# Mutating an antibody Fv against a Pseudomonas DUF7716 protein

The target was a DUF7716 domain-containing protein from Pseudomonas.

Target sequence: MIRYKNFGSLLAEVDNLDKFGTLFACKSGWAEDPSNTEILLLLGDDELENLDESGNPVLANKYGASYFFDVEIFQSVIDLQRKNNSKSNVNDYIHAINYYLENDDFYEVT

Starting Fv, numbered sequentially along each chain: VH: QVQLVQSGAEVKKPGASVKVSCKASGYTFTNYDMNWMRQAPGQGLEWMGWIFPDGSGTTYADKFQGRVTFTLDTSISTAYMELSRLRSDDTAVYYCARPGEFIRVALAYWGQGTLVTVSS VL: DVVMTQSPLSLPVTLGQPASISCRSSQSLSTGQRNHSLHWYLQKPGQSPQLLIYLKKLRDSGVPDRFSGSGSGTDFTLKISRVEAEDVGVYYCMQTAQEPPTFGQGTKLEIK

A model of the two together, with the target as the first chain:
Amino acid sequence: MIRYKNFGSLLAEVDNLDKFGTLFACKSGWAEDPSNTEILLLLGDDELENLDESGNPVLANKYGASYFFDVEIFQSVIDLQRKNNSKSNVNDYIHAINYYLENDDFYEVT
Amino acid sequence: QVQLVQSGAEVKKPGASVKVSCKASGYTFTNYDMNWMRQAPGQGLEWMGWIFPDGSGTTYADKFQGRVTFTLDTSISTAYMELSRLRSDDTAVYYCARPGEFIRVALAYWGQGTLVTVSS
Amino acid sequence: DVVMTQSPLSLPVTLGQPASISCRSSQSLSTGQRNHSLHWYLQKPGQSPQLLIYLKKLRDSGVPDRFSGSGSGTDFTLKISRVEAEDVGVYYCMQTAQEPPTFGQGTKLEIK
């Protein structure tokens, strides 16, 4: 398990994330202050398949985190935003992520 | 421009091994994983596995586990796929392919393919 | 492994008419966000596969807007609004939601 103290730390490592990993975060923390929300990266069957009664990983529950993004999709949201605006700032990435979370679909500028 | 150029066609006997090369150009070789697929004559595509050139790992599809080995020579930007203990049903076109720059999940660049024929 | 099943396997189409290709997964791709981890390739006669649609609906660079992708859960569709002669070939879907990635068996599009 890897812990990212805030979104900026995760974004700085986006290109190095294992695409089969899964990201977890406090949903209320992300809704209230996404820039400062801790995000957890869980990897492999040992971390991702050790589930509680509700189907959430035991490691994520330990830190009050719930399912946030599959890394593959998170990387794709970031990459599409880079393609659409090569000068994107952190808030532009947060907007693209929240669009996906709200719409279950990618933010497209075409 | 990204190019993947594969080695030429090969004819092998059952029980032999084959090593197909895939020379990459037009990008930083260590930034992208290399995928291997095959396609039997008149059949669909089959994923064989991938290798991360940065040394982070290699995955083989279960069907090929124990018979396939992926290797790299980063000094010449070349990936290799070796398949051992060949059978007649290993006759196929073998492809290398790489993800896109902004498309990490899909294979945007493909080699031209290498026909491997296994016959007695 | 996730099995991808395409239909039809053979698709004769009159030039200028629409075409629709179906791809069905043996498991839902909807766990989390994996519902978008479905891609389409075209293999023209005598060529290597080329990426057409990625993440269910996004067109690769240079792909005409007559191609569109849709779907959710286990059922996915590639549509061509007006078939052209250059669209002849075998279409494959591919899932990357679960390891290993797997392809459909292909749909051969022909001009009738």

All structures and changes in binding described here were predicted by a computational model, and none was measured.

## 1. Light-chain K57V

The first mutation replaced a CDR-L2 lysine, whose contacts were unknown because the starting Fv could not be placed reliably on the target. The mutant ranked better and became the template, the design on which further mutations were made. Its valine packed against target F106. A compact hydrophobic side chain probably suited that aromatic ring better than a long, charged one.

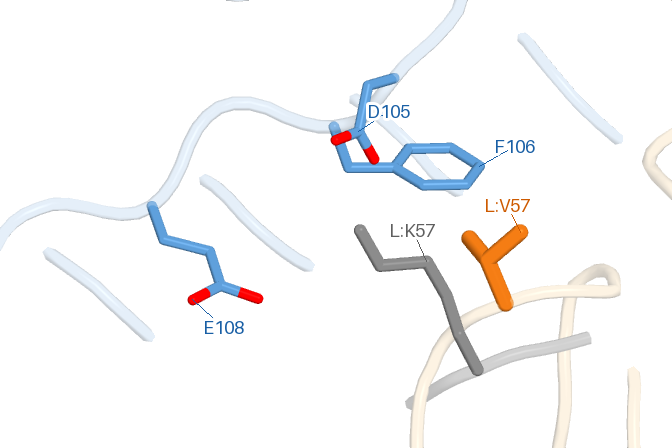
Light-chain K57V near target D105, F106 and E108, with the old side chain in gray, the new one in orange and target residues in blue. In every panel, a dashed line is a polar contact in that particular model; the text counts only contacts that most of the models share.

## 2. Light-chain S37V and L55G

In the template, light-chain S37 in CDR-L1 hydrogen-bonded to target E72, while L55 in CDR-L2 lay against target S76 and F106. Changing both brought a large predicted loss, and the template was kept. No reliable binding mode emerged. Valine lacks a hydroxyl and glycine has no side chain to pack, so either mutation could have been responsible.

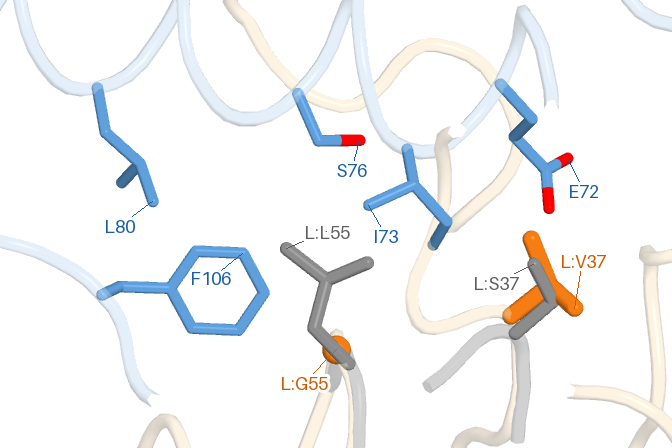
Light-chain S37V and L55G, overlaid on the template's pose, with target E72, I73, S76 and F106.

## 3. Heavy-chain F102G

This CDR-H3 phenylalanine rested on target R82 and K83, both in a helix. The glycine mutant ranked worse and was set aside. Its placement was uncertain. Arginine and lysine have long hydrocarbon stems on which a ring can lie, and glycine presumably gave up that packing while loosening the loop.

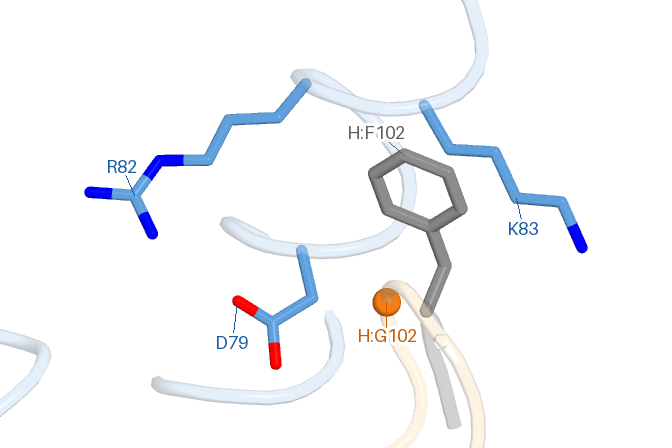
Heavy-chain F102G beside target D79, R82 and K83.

## 4. Heavy-chain R104K and light-chain A97V

Heavy-chain R104 in CDR-H3 formed salt bridges with target D15 and D79 and packed against Q75, despite the nearby positive charge of target R82. Light-chain A97 in CDR-L3 only grazed target F20 and E72. The pair was predicted to destabilize the complex severely and was dropped.

The model found no dependable pose. Lysine keeps the charge but may not span two carboxylates as arginine's broad guanidinium group can. Crowding by the valine was also possible.

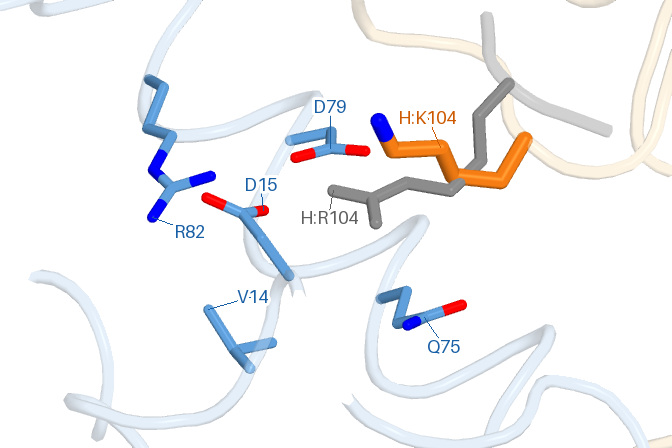
Heavy-chain R104K among target D15, Q75, D79 and R82.

## 5. Light-chain L58V

Light-chain L58 in CDR-L2 touched target L80 and F106. Shortening it to valine was predicted to be tolerated, with no real change in rank, so the template retained leucine.

Valine reached only target L80. Elsewhere, light-chain Q33 gained a hydrogen bond to the backbone of target D70, while light-chain S30 lost its bond to that residue. Light-chain Y54 now packed against target L80 and hydrogen-bonded to K83. These shifts may have cancelled out.

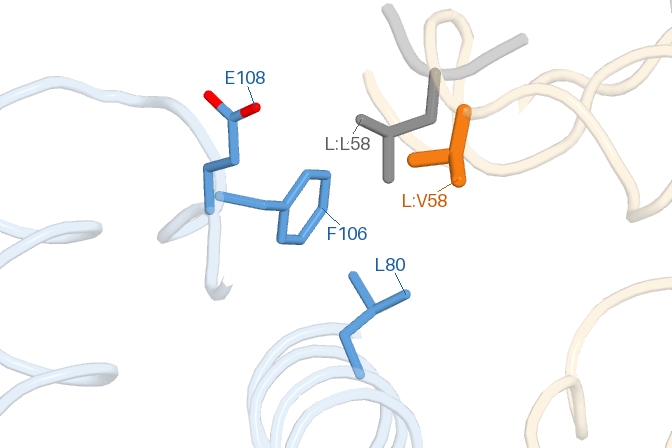
Light-chain L58V with target L80, F106 and E108.

## 6. Light-chain R34Y and H36L

Both CDR-L1 residues leaned on target Y100. Light-chain H36 also hydrogen-bonded to it and contacted target D104 and F106. The double mutant ranked far worse and was discarded. Its contacts could not be assigned with confidence. Leucine cannot reproduce histidine's hydrogen bond, a plausible cause, but the tyrosine also removed a positive charge facing an acidic target.

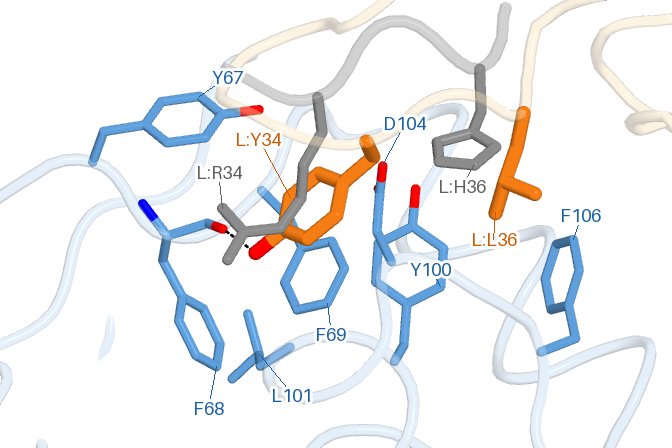
Light-chain R34Y and H36L near target Y67, Y100, D104 and F106.

## 7. Light-chain G32W

A CDR-L1 glycine that brushed target Y67 became tryptophan. The rank stayed about the same, and glycine remained in the template. The new ring did pack against target Y67, so there was room for bulk. Perhaps that contact only repaid the loss of glycine's backbone freedom.

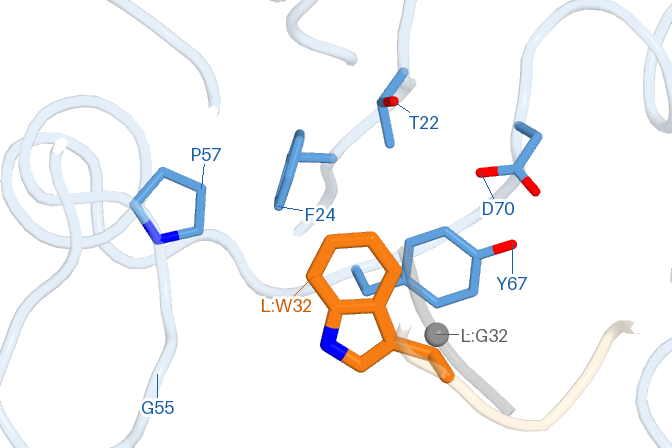
Light-chain G32W with target residues including F24, P57, Y67 and D70.

## 8. Heavy-chain F102T

Threonine replaced the CDR-H3 ring that lay across target R82 and K83. This was predicted to be highly damaging, and the template stood. The mutant had no well-defined pose. A short, branched side chain probably could not cover the same surface, although the contacts did not explain why it fared worse than glycine.

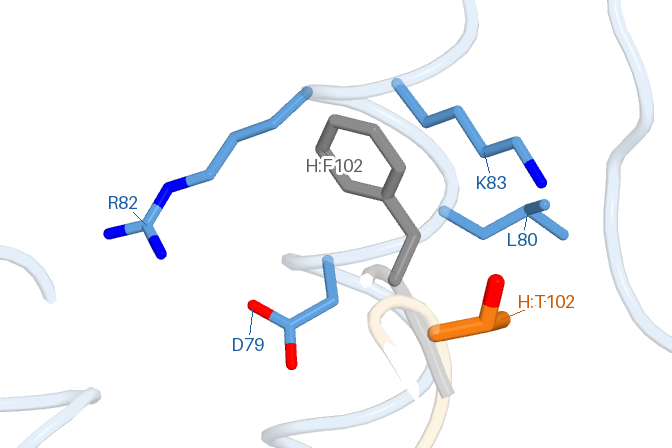
Heavy-chain F102T next to target D79, L80, R82 and K83.

## 9. Heavy-chain R104Y

Here tyrosine took the place of the arginine that bridged target D15 and D79 and touched Q75. A large predicted loss followed, so arginine stayed. The Fv could no longer be positioned with confidence. Tyrosine offers bulk and a hydroxyl but no positive charge, which the two aspartates likely required.

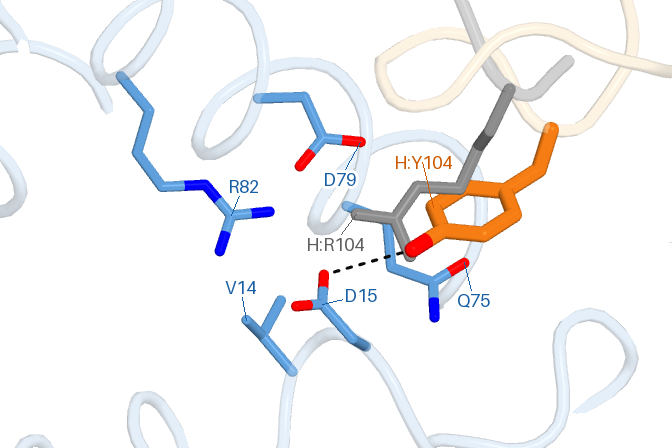
Heavy-chain R104Y with target V14, D15, Q75, D79 and R82.

## 10. Heavy-chain F102L and light-chain S30D

Heavy-chain F102 packed against target R82 and K83, and light-chain S30 in CDR-L1 hydrogen-bonded to target Y67 and D70. Mutating them together ranked far worse, and neither change was kept. No trustworthy interface was predicted. Leucine lacks a flat aromatic face, and the new aspartate may have repelled target D70, but the two effects could not be separated.

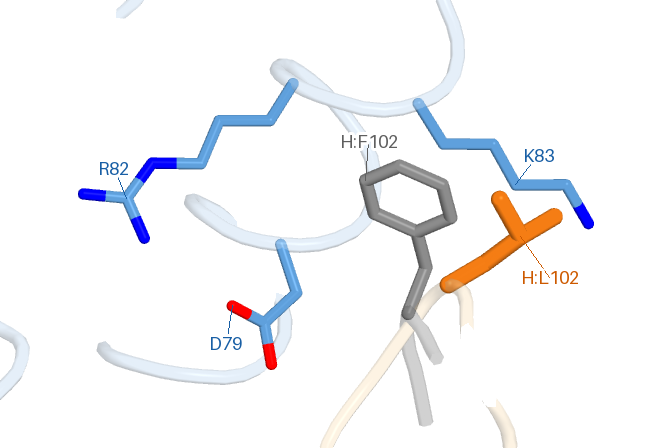
Heavy-chain F102L, overlaid on the template's pose, beside target D79, R82 and K83.

## 11. Heavy-chain R104T

The CDR-H3 arginine paired with target D15 and D79 was changed to threonine. The mutation was predicted to destabilize the complex greatly and was not adopted. Again the pose was unresolved. Threonine has neither charge nor reach, and together with the tyrosine and lysine mutants it suggested a site that favored arginine specifically.

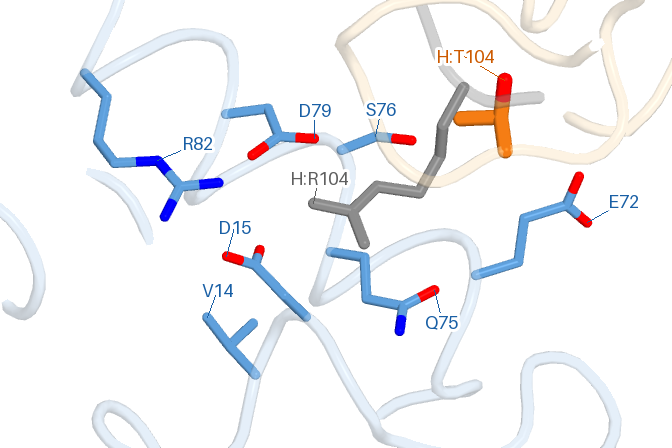
Heavy-chain R104T amid target D15, E72, Q75, D79 and R82.

## 12. Light-chain L29F and E99M

Light-chain L29 in CDR-L1 made marginal contact with target D70, and E99 in CDR-L3 sat against target F20. The pair produced a large predicted gain and became the new template.

Methionine still packed against target F20, whereas the new phenylalanine had no persistent target contact. Light-chain R34 gained packing and a salt bridge with target D70, and light-chain Q33 bonded to that residue's backbone. Light-chain S30 and S37 lost their hydrogen bonds to target D70 and E72, respectively. Methionine plausibly suited an aromatic neighbor better than glutamate did, and phenylalanine may have reshaped CDR-L1, but neither was tested alone.

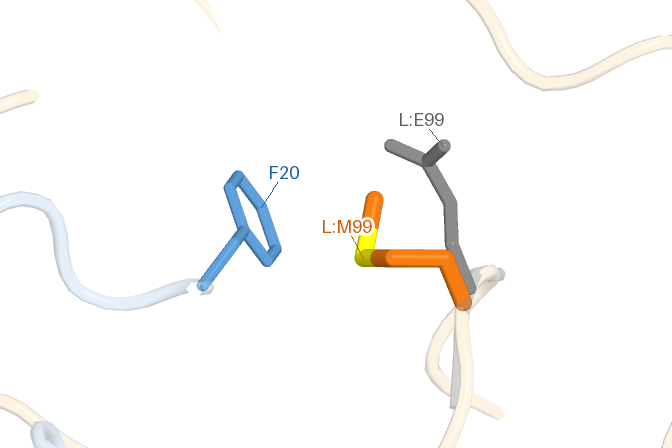
Light-chain E99M beside target F20, with the earlier binder overlaid on the new pose.

## 13. Light-chain R34H and T96L

Light-chain R34 now packed against target D70 and formed salt bridges with D70 and E72, while T96 in CDR-L3 just reached target E72. This mutant ranked far worse, leaving the template unchanged.

Histidine preserved the packing but neither salt bridge. Leucine only skimmed target K19 and E72, and light-chain S37 regained its hydrogen bond to target E72. Lost charge pairing was the likeliest cause, since histidine is mostly neutral, though leucine may have contributed.

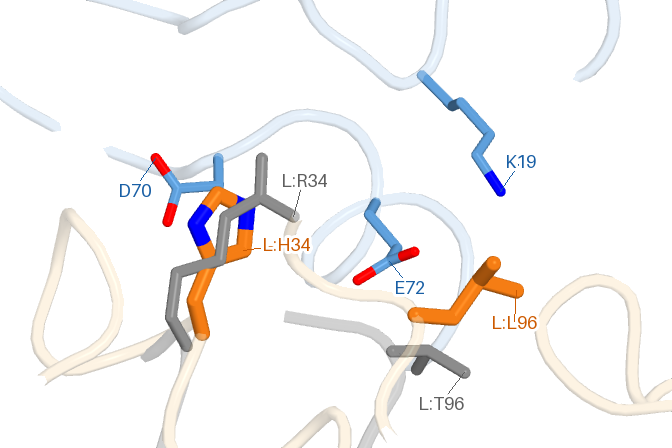
Light-chain R34H and T96L with target K19, D70 and E72.

## 14. Light-chain Y54R

This framework tyrosine lay at the fringe of the interface, in faint contact with target L80 and K83. Arginine was predicted to be very damaging and was not retained. The model could not settle on a pose. Repulsion from target K83 or lost support for neighboring loops might have been responsible, as the faint contacts alone did not explain so large an effect.

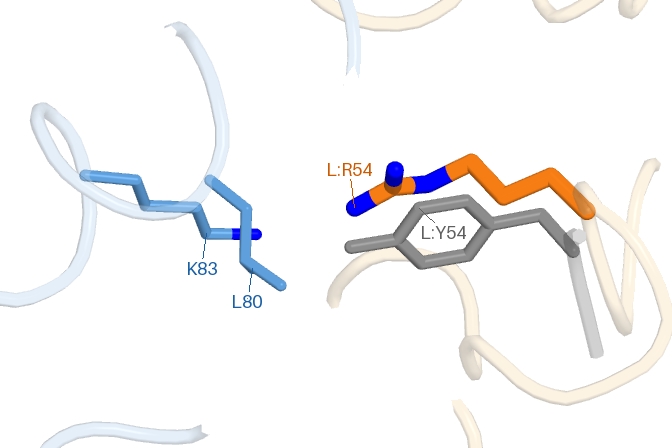
Light-chain Y54R near target L80 and K83.

## 15. Light-chain S37L

In the current template, light-chain S37 lacked its earlier hydrogen bond and only grazed target I73. Leucine was predicted to be advantageous, and this mutant became the template.

The leucine packed against target I73. Heavy-chain F102 added contact with target D79 and light-chain T31 hydrogen-bonded to target Y67, while heavy-chain V105 lost its packing against target E72. Filling a hydrophobic gap probably accounted for the gain. The earlier valine here was no fair comparison, having come with light-chain L55G.

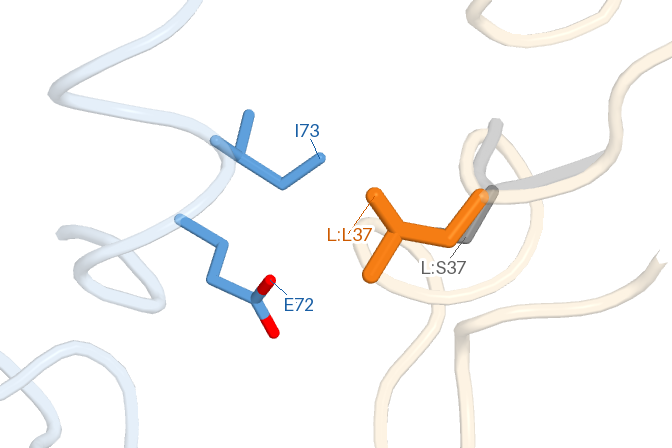
Light-chain S37L beside target E72 and I73.

## 16. Light-chain L37N

The leucine resting on target I73 was exchanged for asparagine, which is similar in size but polar. The result was a predicted loss, so leucine was carried forward.

Asparagine made only glancing contact with target E72 and I73. Heavy-chain V105 returned to target E72, but light-chain R34 lost its salt bridge there, and light-chain T31 lost its bond to target Y67. The position appeared to reward hydrophobic character more than size alone.

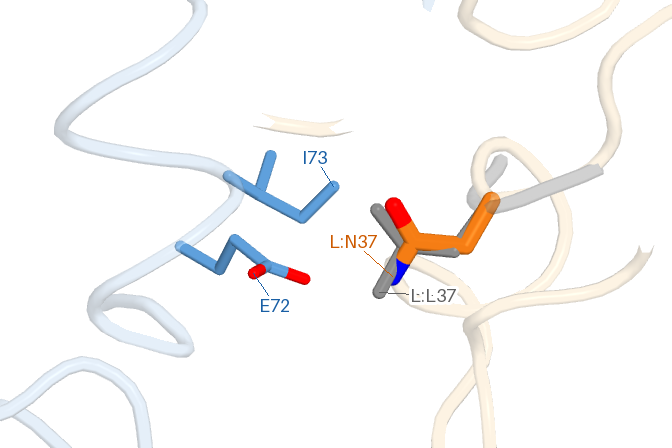
Light-chain L37N with target E72 and I73.

## 17. Heavy-chain F102Y and light-chain S61G

Heavy-chain F102 covered target D79, R82 and K83, and light-chain S61 in CDR-L2 lightly touched target K83. The two mutations were predicted to be tolerated, ranking about level with the template, which was kept. Both new residues reproduced the old contacts. Tyrosine was the only replacement tried for heavy-chain F102 that preserved the packing, suggesting that the aromatic ring mattered.

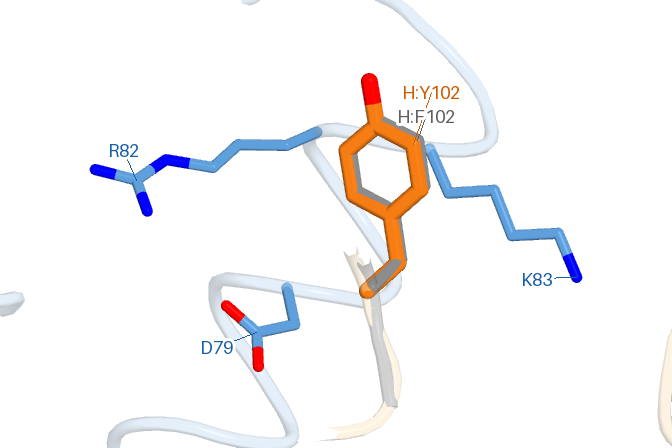
Heavy-chain F102Y alongside target D79, R82 and K83.

## What this target wants from a binder

The best design was mutant 15, which carried light-chain L29F, S37L, K57V and E99M. It ranked far better than the start and had a confidently predicted interface.

Final Fv: VH: QVQLVQSGAEVKKPGASVKVSCKASGYTFTNYDMNWMRQAPGQGLEWMGWIFPDGSGTTYADKFQGRVTFTLDTSISTAYMELSRLRSDDTAVYYCARPGEFIRVALAYWGQGTLVTVSS VL: DVVMTQSPLSLPVTLGQPASISCRSSQSFSTGQRNHLLHWYLQKPGQSPQLLIYLKVLRDSGVPDRFSGSGSGTDFTLKISRVEAEDVGVYYCMQTAQMPPTFGQGTKLEIK

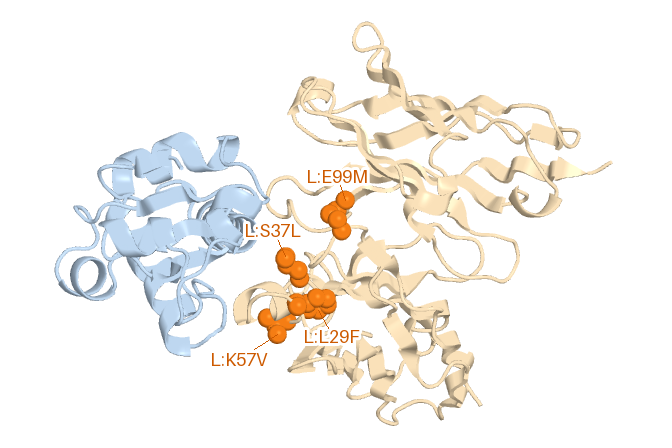
The whole final complex, with the target in pale blue, the binder in pale orange and side chains that differ from the start as orange spheres.

In the heavy chain, the predictions favored two CDR-H3 anchors: arginine at 104 to bridge target D15 and D79, and an aromatic ring at 102 to lie across target D79, R82 and K83.

In the light chain, they favored hydrophobic side chains facing the target's nonpolar patches. Light-chain L55, V57 and L58 gathered around target F106, and light-chain L37 met target I73. Light-chain M99, adopted together with F29, joined heavy-chain W50 at target F20. CDR-L1 supplied the polar network, with light-chain T31 and Q33 hydrogen-bonding to target Y67 and D70, light-chain R34 pairing with target E72, and light-chain H36 bonding to target Y100.

Single mutations argued against small residues at heavy-chain 102, neutral ones at heavy-chain 104, polar ones at light-chain 37, and positive charge at light-chain 54 or 57. Double mutants warned, less conclusively, against lysine at heavy-chain 104, aspartate at light-chain 30, and giving up light-chain R34, H36 or L55. Overall, the predictions favored preserving the arginine salt bridges while matching nonpolar surfaces with nonpolar side chains.